A nanobody against a DUF2325 domain protein from Marispirochaeta

A glutamate on one of the target's helices is the most distinctive residue of this site, because a whole run of the starting nanobody's backbone hydrogen-bonds to it. The target is a DUF2325 domain-containing protein from Marispirochaeta, possibly just one domain of it. All structures and effects here come from a prediction model, and real binding may differ.

Target sequence: MKIVIAGGIKSMERQYKELSRQHGAKCTLFNRNVPDLAKRIRNANAVIVFTNEVSHKMASNCSKTCKKYSICIRRLSSSSMCKLEQALTEIVSNQKSA

Starting nanobody: QVQLQESGGGLVQAGDSLRLSCTTSGSTSSIARVGWFRQAPGEEREFGASIGRYGYAEYADSVKGRFTISRDNAKNTVYLQMNSLKAEDTAVYYCAASAYFELTRESAAKYWGQGTQVTVSS

Computed backbone of the complex, before any changes:
Amino acid sequence: MKIVIAGGIKSMERQYKELSRQHGAKCTLFNRNVPDLAKRIRNANAVIVFTNEVSHKMASNCSKTCKKYSICIRRLSSSSMCKLEQALTEIVSNQKSA
Amino acid sequence: QVQLQESGGGLVQAGDSLRLSCTTSGSTSSIARVGWFRQAPGEEREFGASIGRYGYAEYADSVKGRFTISRDNAKNTVYLQMNSLKAEDTAVYYCAASAYFELTRESAAKYWGQGTQVTVSS
Repeated sequence: MKIVIAGGIKSMERQYKELSRQHGAKCTLFNRNVPDLAKRIRNANAVIVFTNEVSHKMASNCSKTCKKYSICIRRLSSSSMCKLEQALTEIVSNQKSA
Repeated sequence: QVQLQESGGGLVQAGDSLRLSCTTSGSTSSIARVGWFRQAPGEEREFGASIGRYGYAEYADSVKGRFTISRDNAKNTVYLQMNSLKAEDTAVYYCAASAYFELTRESAAKYWGQGTQVTVSS
């Protein structure tokens, strides 16, 4: 399962990837609104956006791209590991229940 | 490789509170979630609550609002605060641990404690 994480703290990337792996997911972290972001979202199973850590333009691009390609999106107001743990659990449970 | 030790069980009256503790030891880096199951006499073991490494908690509907699970990583201990206890909460409470994000079914548990009796008299 492929996850895009938009925002977050760059020094925490290892922890984001390890937590994702524990949920059977492989994540890619983007902390800037770059052209490659839309390509990666299109090929992902889900997107997690840390809304306090991305520009309004980046958040809008994530939302629009996810809507266009029917990609699951979760918006979190904080980049805490607890909130990421919750989001990953919910995403993986929904994917497996289908 | 992982040992779970429960404590804090006992006899209380309906409406009382009780706090259970589960201390983990051994190869704990492999543990993703720790939680509590309970088994009343003649019943199957049922899920109560679980908590992940970073504090995300899940609760069975029957205990939601009355029970709170928490953890102290420095002590390798998970707590179950049980408030407003009812006679129906009478059971042996088992600490359980899983290497996966999921611990809502008995089959998901890799490690078990020996259990602690909680008895709620009316």

Residues are numbered sequentially along each chain, without an antibody numbering scheme. The glutamate is the target's Glu85, and its backbone partners are Arg53, Tyr54, Gly55 and Tyr56 in the binder's CDR2. Tyr54 also lies against the target's Leu19, Met81 and Glu85, and Tyr56 against Glu85, Gln86 and Thr89. From CDR3, Phe101 meets the target's His23 and Val92. Every change below is to the binder, and the starting design is the first lead.

The first step is G52S, and predicted binding goes down. The binder's Gly52, in CDR2, only grazes the target's Glu85, and with serine the model cannot place the nanobody reliably. Even a small side chain may crowd the loop or alter a backbone shape that glycine allows.

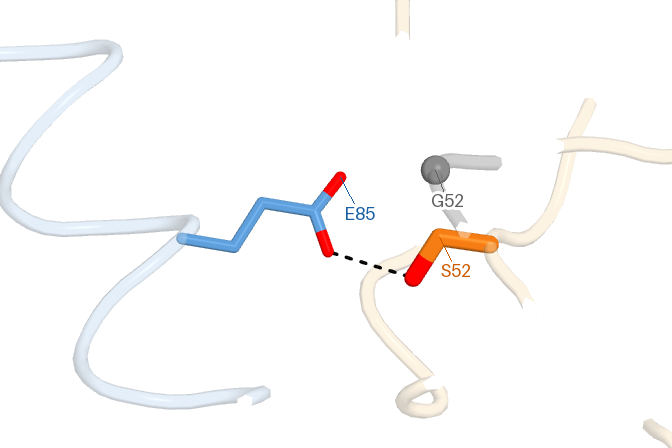
G52S beside Glu85, with the old side chain in gray, the new one in orange and target residues in blue. Throughout, dashed lines are the polar contacts of just the one model drawn; the discussion ignores those that don't recur across predictions.

A32K in CDR1, compared with the current lead, produces looser predicted binding. Ala32 brushes the target's Glu85, while the lysine variant has no dependable placement. A positive charge might seem suited to a nearby glutamate, but this long side chain may not fit the space.

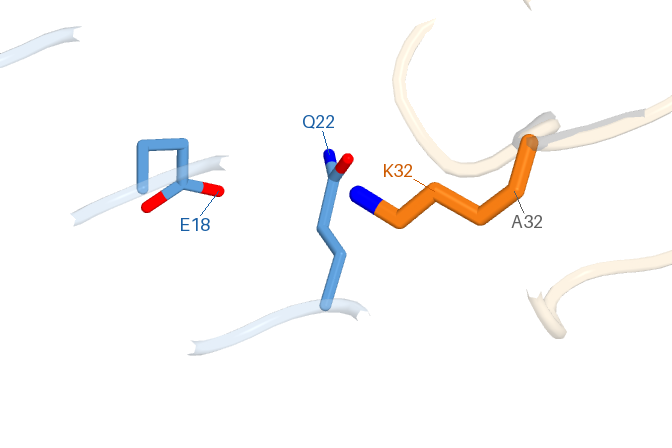
A32K, overlaid on the earlier pose, with the target's Glu18 and Gln22.

With G52H and Y100L together, modeling suggests that the binder loses affinity. Gly52 lightly touches the target's Glu85, and Tyr100 in CDR3 its Gln22; afterward the pose is uncertain. Since serine was already unfavorable at 52, the larger histidine is a plausible cause, though the leucine is not tested separately.

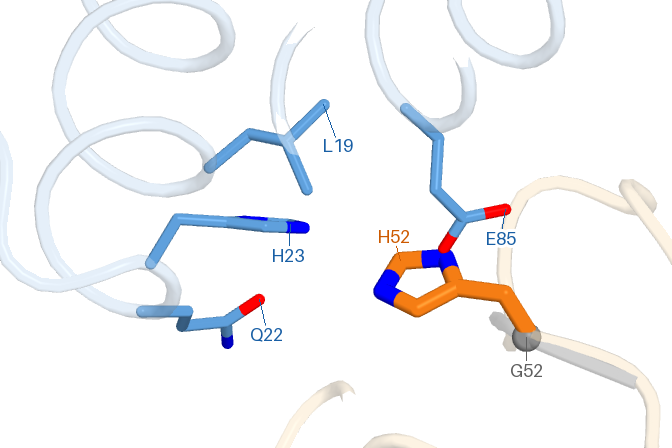
G52H, overlaid on the earlier pose, with the target's Leu19, Gln22, His23 and Glu85.

Next come Y56H and E58Y in CDR2, and predicted binding falls. Tyr56 spans the target's Glu85, Gln86 and Thr89, while Glu58 just reaches Thr89. The variant finds no settled position. A smaller ring at 56 could cover the helix less well, or a bulky one at 58 could get in the way.

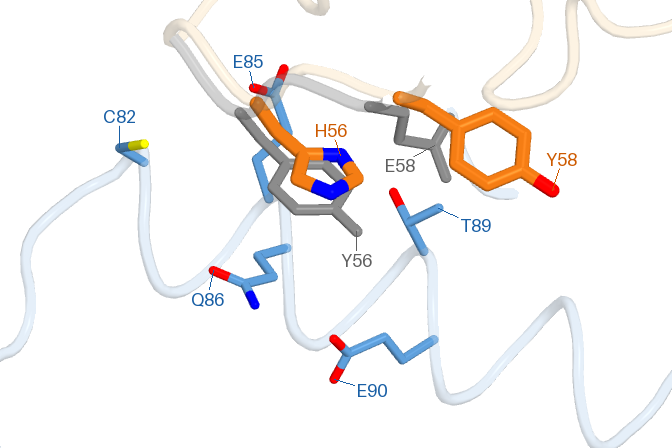
Y56H and E58Y with the target's Cys82, Glu85, Gln86, Thr89 and Glu90.

G55I gives weaker modeled binding than the current lead. Gly55 hydrogen-bonds through its backbone to the target's Glu85, and with isoleucine the docking becomes unreliable. Glycine readily adopts turn geometries that strain a branched residue, so the loop may lose its shape.

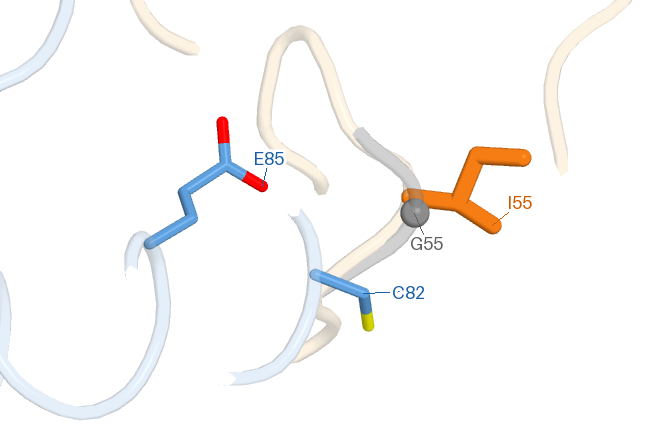
G55I with the target's Cys82 and Glu85.

Upon A32I and E102L, the model suggests that the binder gains affinity. In CDR1, Ile32 trades alanine's faint touch on the target's Glu85 for a firm contact with Gln22. In CDR3, Glu102 had no lasting partner, whereas leucine just reaches the target's Thr89 and Ser93. Added nonpolar surface at either place could explain the gain. Both changes enter the lead.

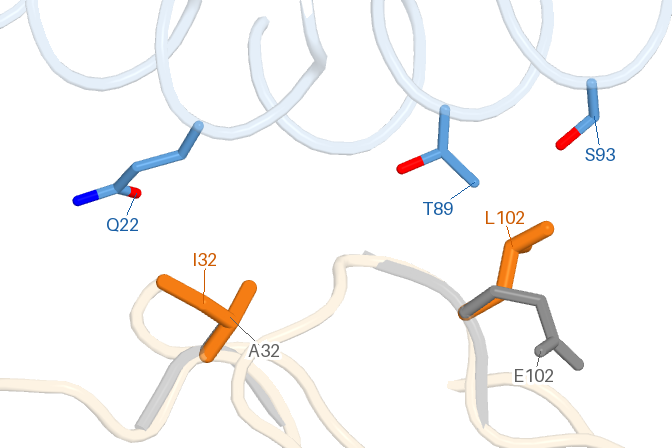
A32I and E102L with the target's Gln22, Thr89 and Ser93.

With R53P in CDR2, predicted binding stays put. Arg53 makes a backbone hydrogen bond to the target's Glu85; proline, which has no amide hydrogen to donate, rests against that residue instead. The new contact or a stiffer loop may offset the lost bond. The lead keeps arginine.

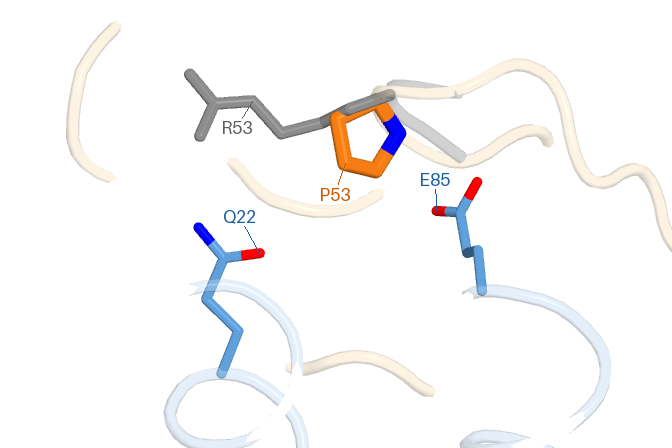
R53P with the target's Gln22 and Glu85.

G55F with Y56E produces far looser predicted binding. Both original residues hydrogen-bond to the target's Glu85, and the model can no longer seat the variant with confidence. The pair puts bulk in place of glycine and a negative charge near the glutamate, and either could disrupt the loop.

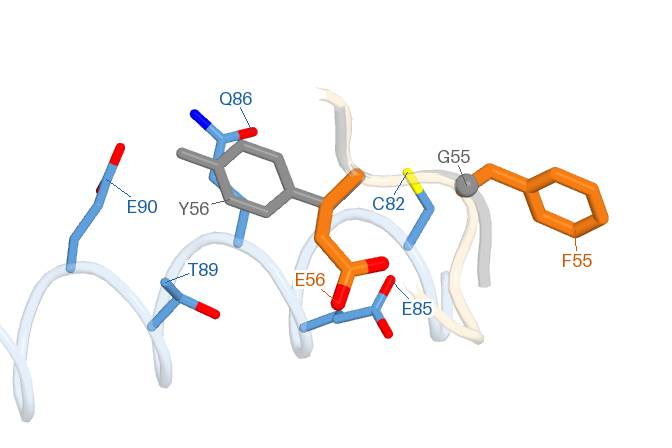
G55F and Y56E, overlaid on the earlier pose, with the target's Cys82, Glu85, Gln86, Thr89 and Glu90.

With Y56D alone, modeling suggests a large loss of affinity. Tyrosine's contacts with the target's Glu85, Gln86 and Thr89 give way to an uncertain pose. Aspartate is too short to cover that stretch, and its charge is probably repelled by Glu85 and perhaps by the target's Glu90.

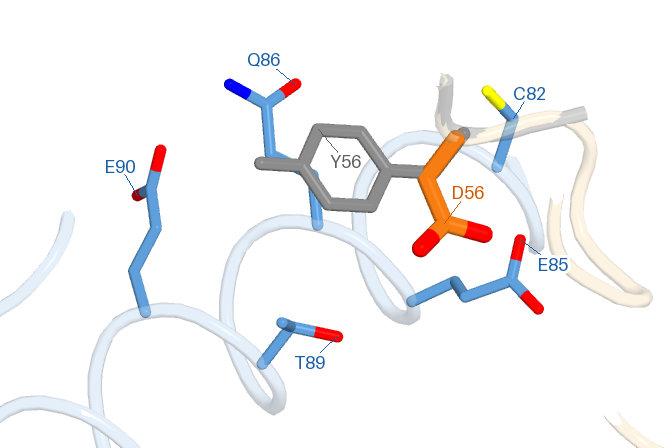
Y56D, overlaid on the earlier pose, with the target's Cys82, Glu85, Gln86, Thr89 and Glu90.

The next step is F101P in CDR3, and predicted binding goes up. In the current lead Phe101 lies against the target's His23, Thr89 and Val92. Proline gives up Thr89 but keeps the other two, and the binder's Leu102 now settles against Val92 and Ser93. The compact, rigid ring seems to let its neighbor approach the helix. Pro101 is carried forward.

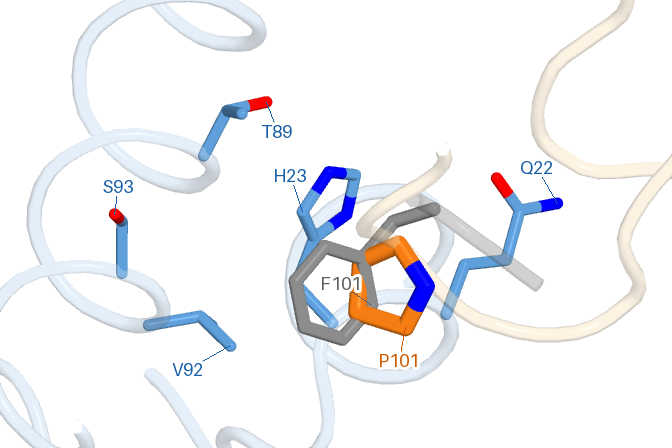
F101P with the target's Gln22, His23, Thr89, Val92 and Ser93.

Y56A yields looser modeled binding than the current lead. Alanine keeps the backbone bond to the target's Glu85 and the contacts with Glu85 and Gln86, but no longer reaches Thr89. The binder's Arg33 now hydrogen-bonds to that threonine and its Glu58 leans on it, apparently without making up for the ring. That the pose survives here, unlike with aspartate, suggests that charge adds its own penalty.

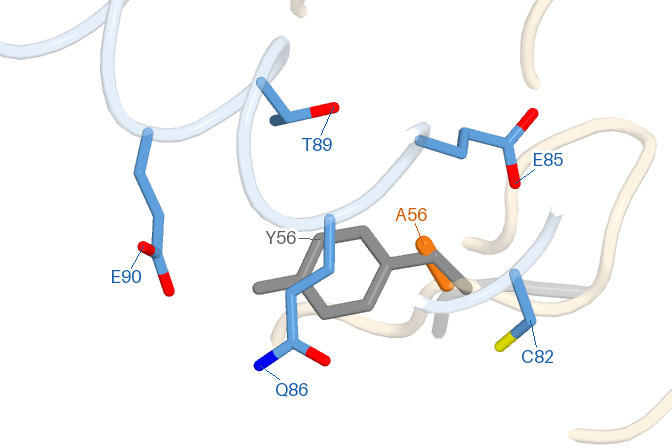
Y56A with the target's Cys82, Glu85, Gln86, Thr89 and Glu90.

With I32K, G55S and Y56E combined, the binder is predicted to lose much of its affinity. Ile32's contact with the target's Gln22 and both backbone bonds to Glu85 are replaced by a pose too uncertain to read. Each change resembles an earlier unfavorable one, so none can be singled out.

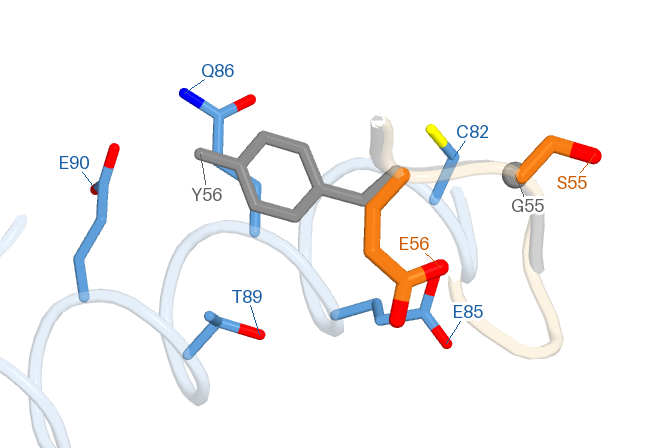
G55S and Y56E, overlaid on the earlier pose, with the target's Cys82, Glu85, Gln86, Thr89 and Glu90.

Under E58S and L102I, predicted binding drops. Ser58 loses glutamate's marginal contact with the target's Thr89. Leu102 by now lies against the target's Val92, Ser93 and Lys96, and isoleucine retains only Ser93. Branching closer to the backbone may limit its reach, although the serine could contribute too.

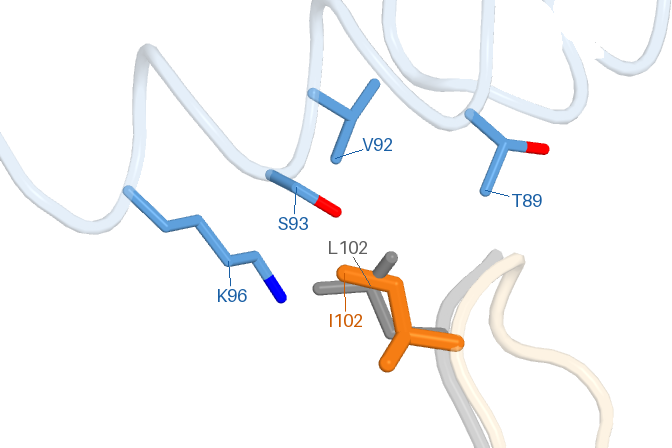
L102I with the target's Thr89, Val92, Ser93 and Lys96.

Y100E with L102E produces weaker predicted binding. Tyr100 skims the target's Val92 and Lys96 in the current lead, while Glu100 holds no contact. Glu102 only brushes Ser93, leaving the rest of leucine's patch. Neither acid pairs steadily with Lys96, so the binder seems to give up nonpolar contact for nothing.

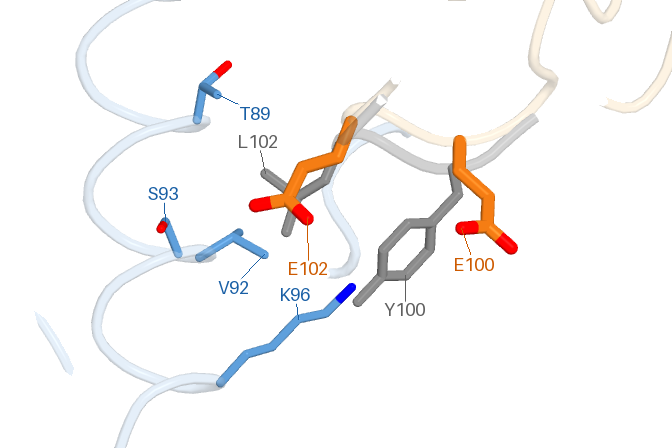
Y100E and L102E with the target's Thr89, Val92, Ser93 and Lys96.

Upon A99E in CDR3, modeling suggests that the binder retains its affinity. Neither residue keeps up a contact with the target, which probably explains why the charge is tolerated. The lead keeps alanine.

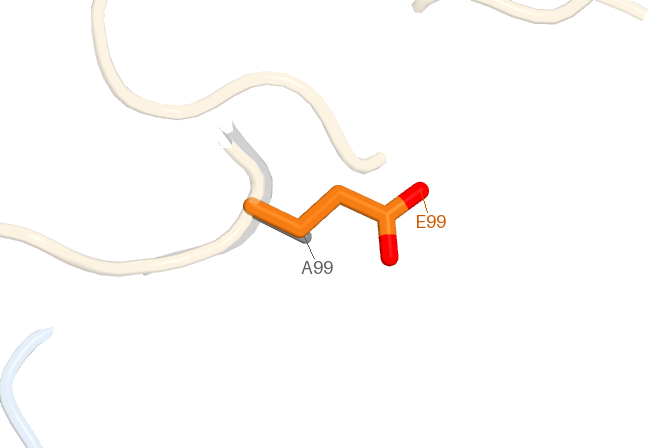
A99E, with no target residue close enough to be drawn.

With R53N, E58T and Y100Q together, predicted binding rises. Asn53 preserves the backbone bond to the target's Glu85, while Thr58 and Gln100 let go of faint contacts with Thr89 and with Val92 and Lys96, respectively. These contacts do not explain the gain, and no one change can take the credit. All three join the lead.

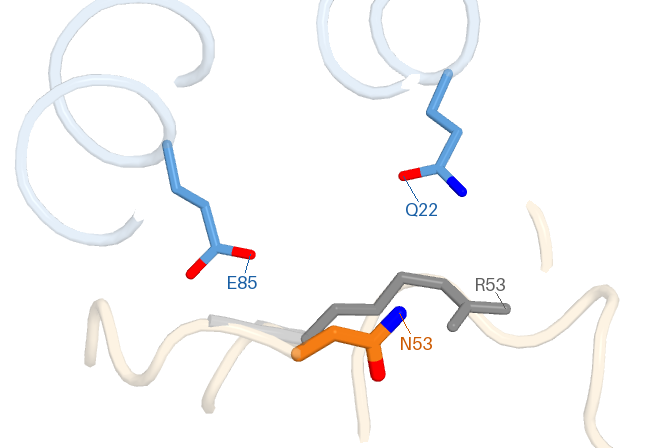
R53N with the target's Gln22 and Glu85.

Y54I with L102V gives much looser modeled binding than the current lead. Tyr54 covers the target's Leu19, Met81 and Glu85, and Leu102 its Val92, Ser93 and Lys96; the variant has no trustworthy placement. Both replacements are smaller and branch near the backbone, so both patches may be underfilled.

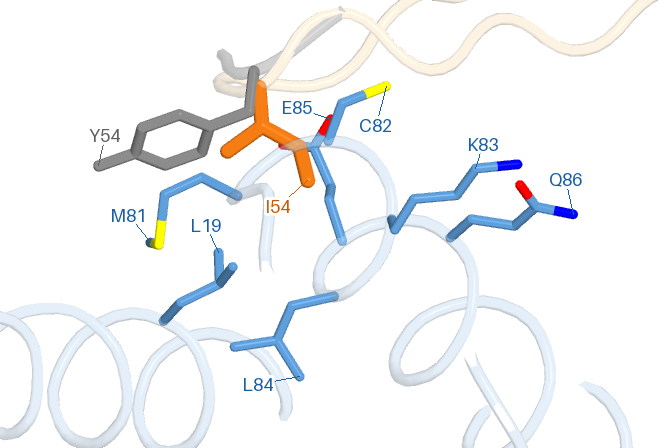
Y54I, overlaid on the earlier pose, with the target's Leu19 and Met81 through Gln86.

With Y54G alone, the binder is predicted to suffer a large loss of affinity, and its pose is again unresolved. Glycine could in principle keep the backbone bond to the target's Glu85, but offers nothing to Leu19 or Met81. The ring probably anchors the loop on that nonpolar patch, and glycine's flexibility may add to the cost.

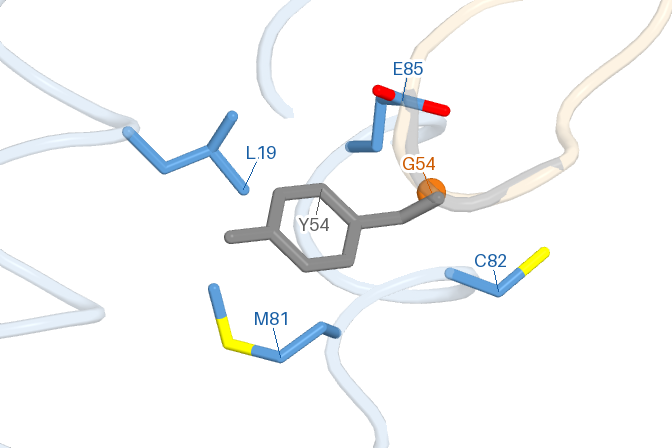
Y54G, overlaid on the earlier pose, with the target's Leu19, Met81, Cys82 and Glu85.

The best design overall carries A32I, R53N, E58T, Y100Q, F101P and E102L. It is predicted to bind far better than the start, with a confidently modeled interface.

Final nanobody: QVQLQESGGGLVQAGDSLRLSCTTSGSTSSIIRVGWFRQAPGEEREFGASIGNYGYATYADSVKGRFTISRDNAKNTVYLQMNSLKAEDTAVYYCAASAQPLLTRESAAKYWGQGTQVTVSS

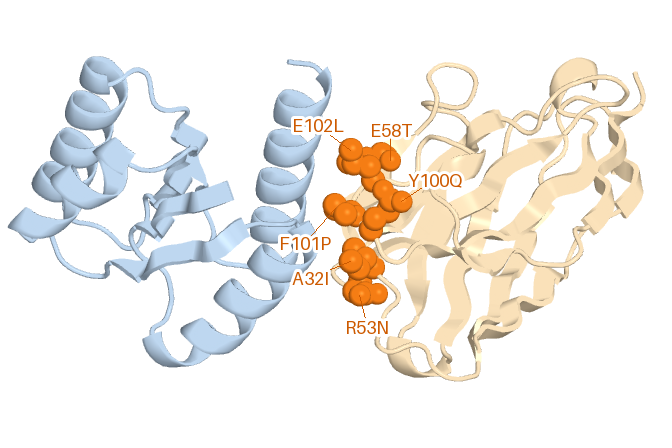
The final complex, with the target in pale blue, the binder in pale orange and side chains that differ from the start as orange spheres.

For this target, the predictions favor a CDR2 backbone that hydrogen-bonds to Glu85 from binder positions 53 to 56, with glycine at 52 and 55. They favor two tyrosines: Tyr54 over the target's Leu19 and Met81, and Tyr56 along its Glu85, Gln86 and Thr89. Position 53 is more permissive. Around this core they favor compact nonpolar side chains: proline at 101 against the target's His23 and Val92, leucine at 102 across Val92, Ser93 and Lys96, and isoleucine at 32 against Gln22, though that isoleucine is never introduced alone. Binder positions 58, 99 and 100 need no steady contact. The predictions argue against added bulk at 52 or 55, smaller residues at 54 or 56, lysine at 32 and especially an acid at 56, and, on evidence from combined changes only, against an acidic or beta-branched residue at 102.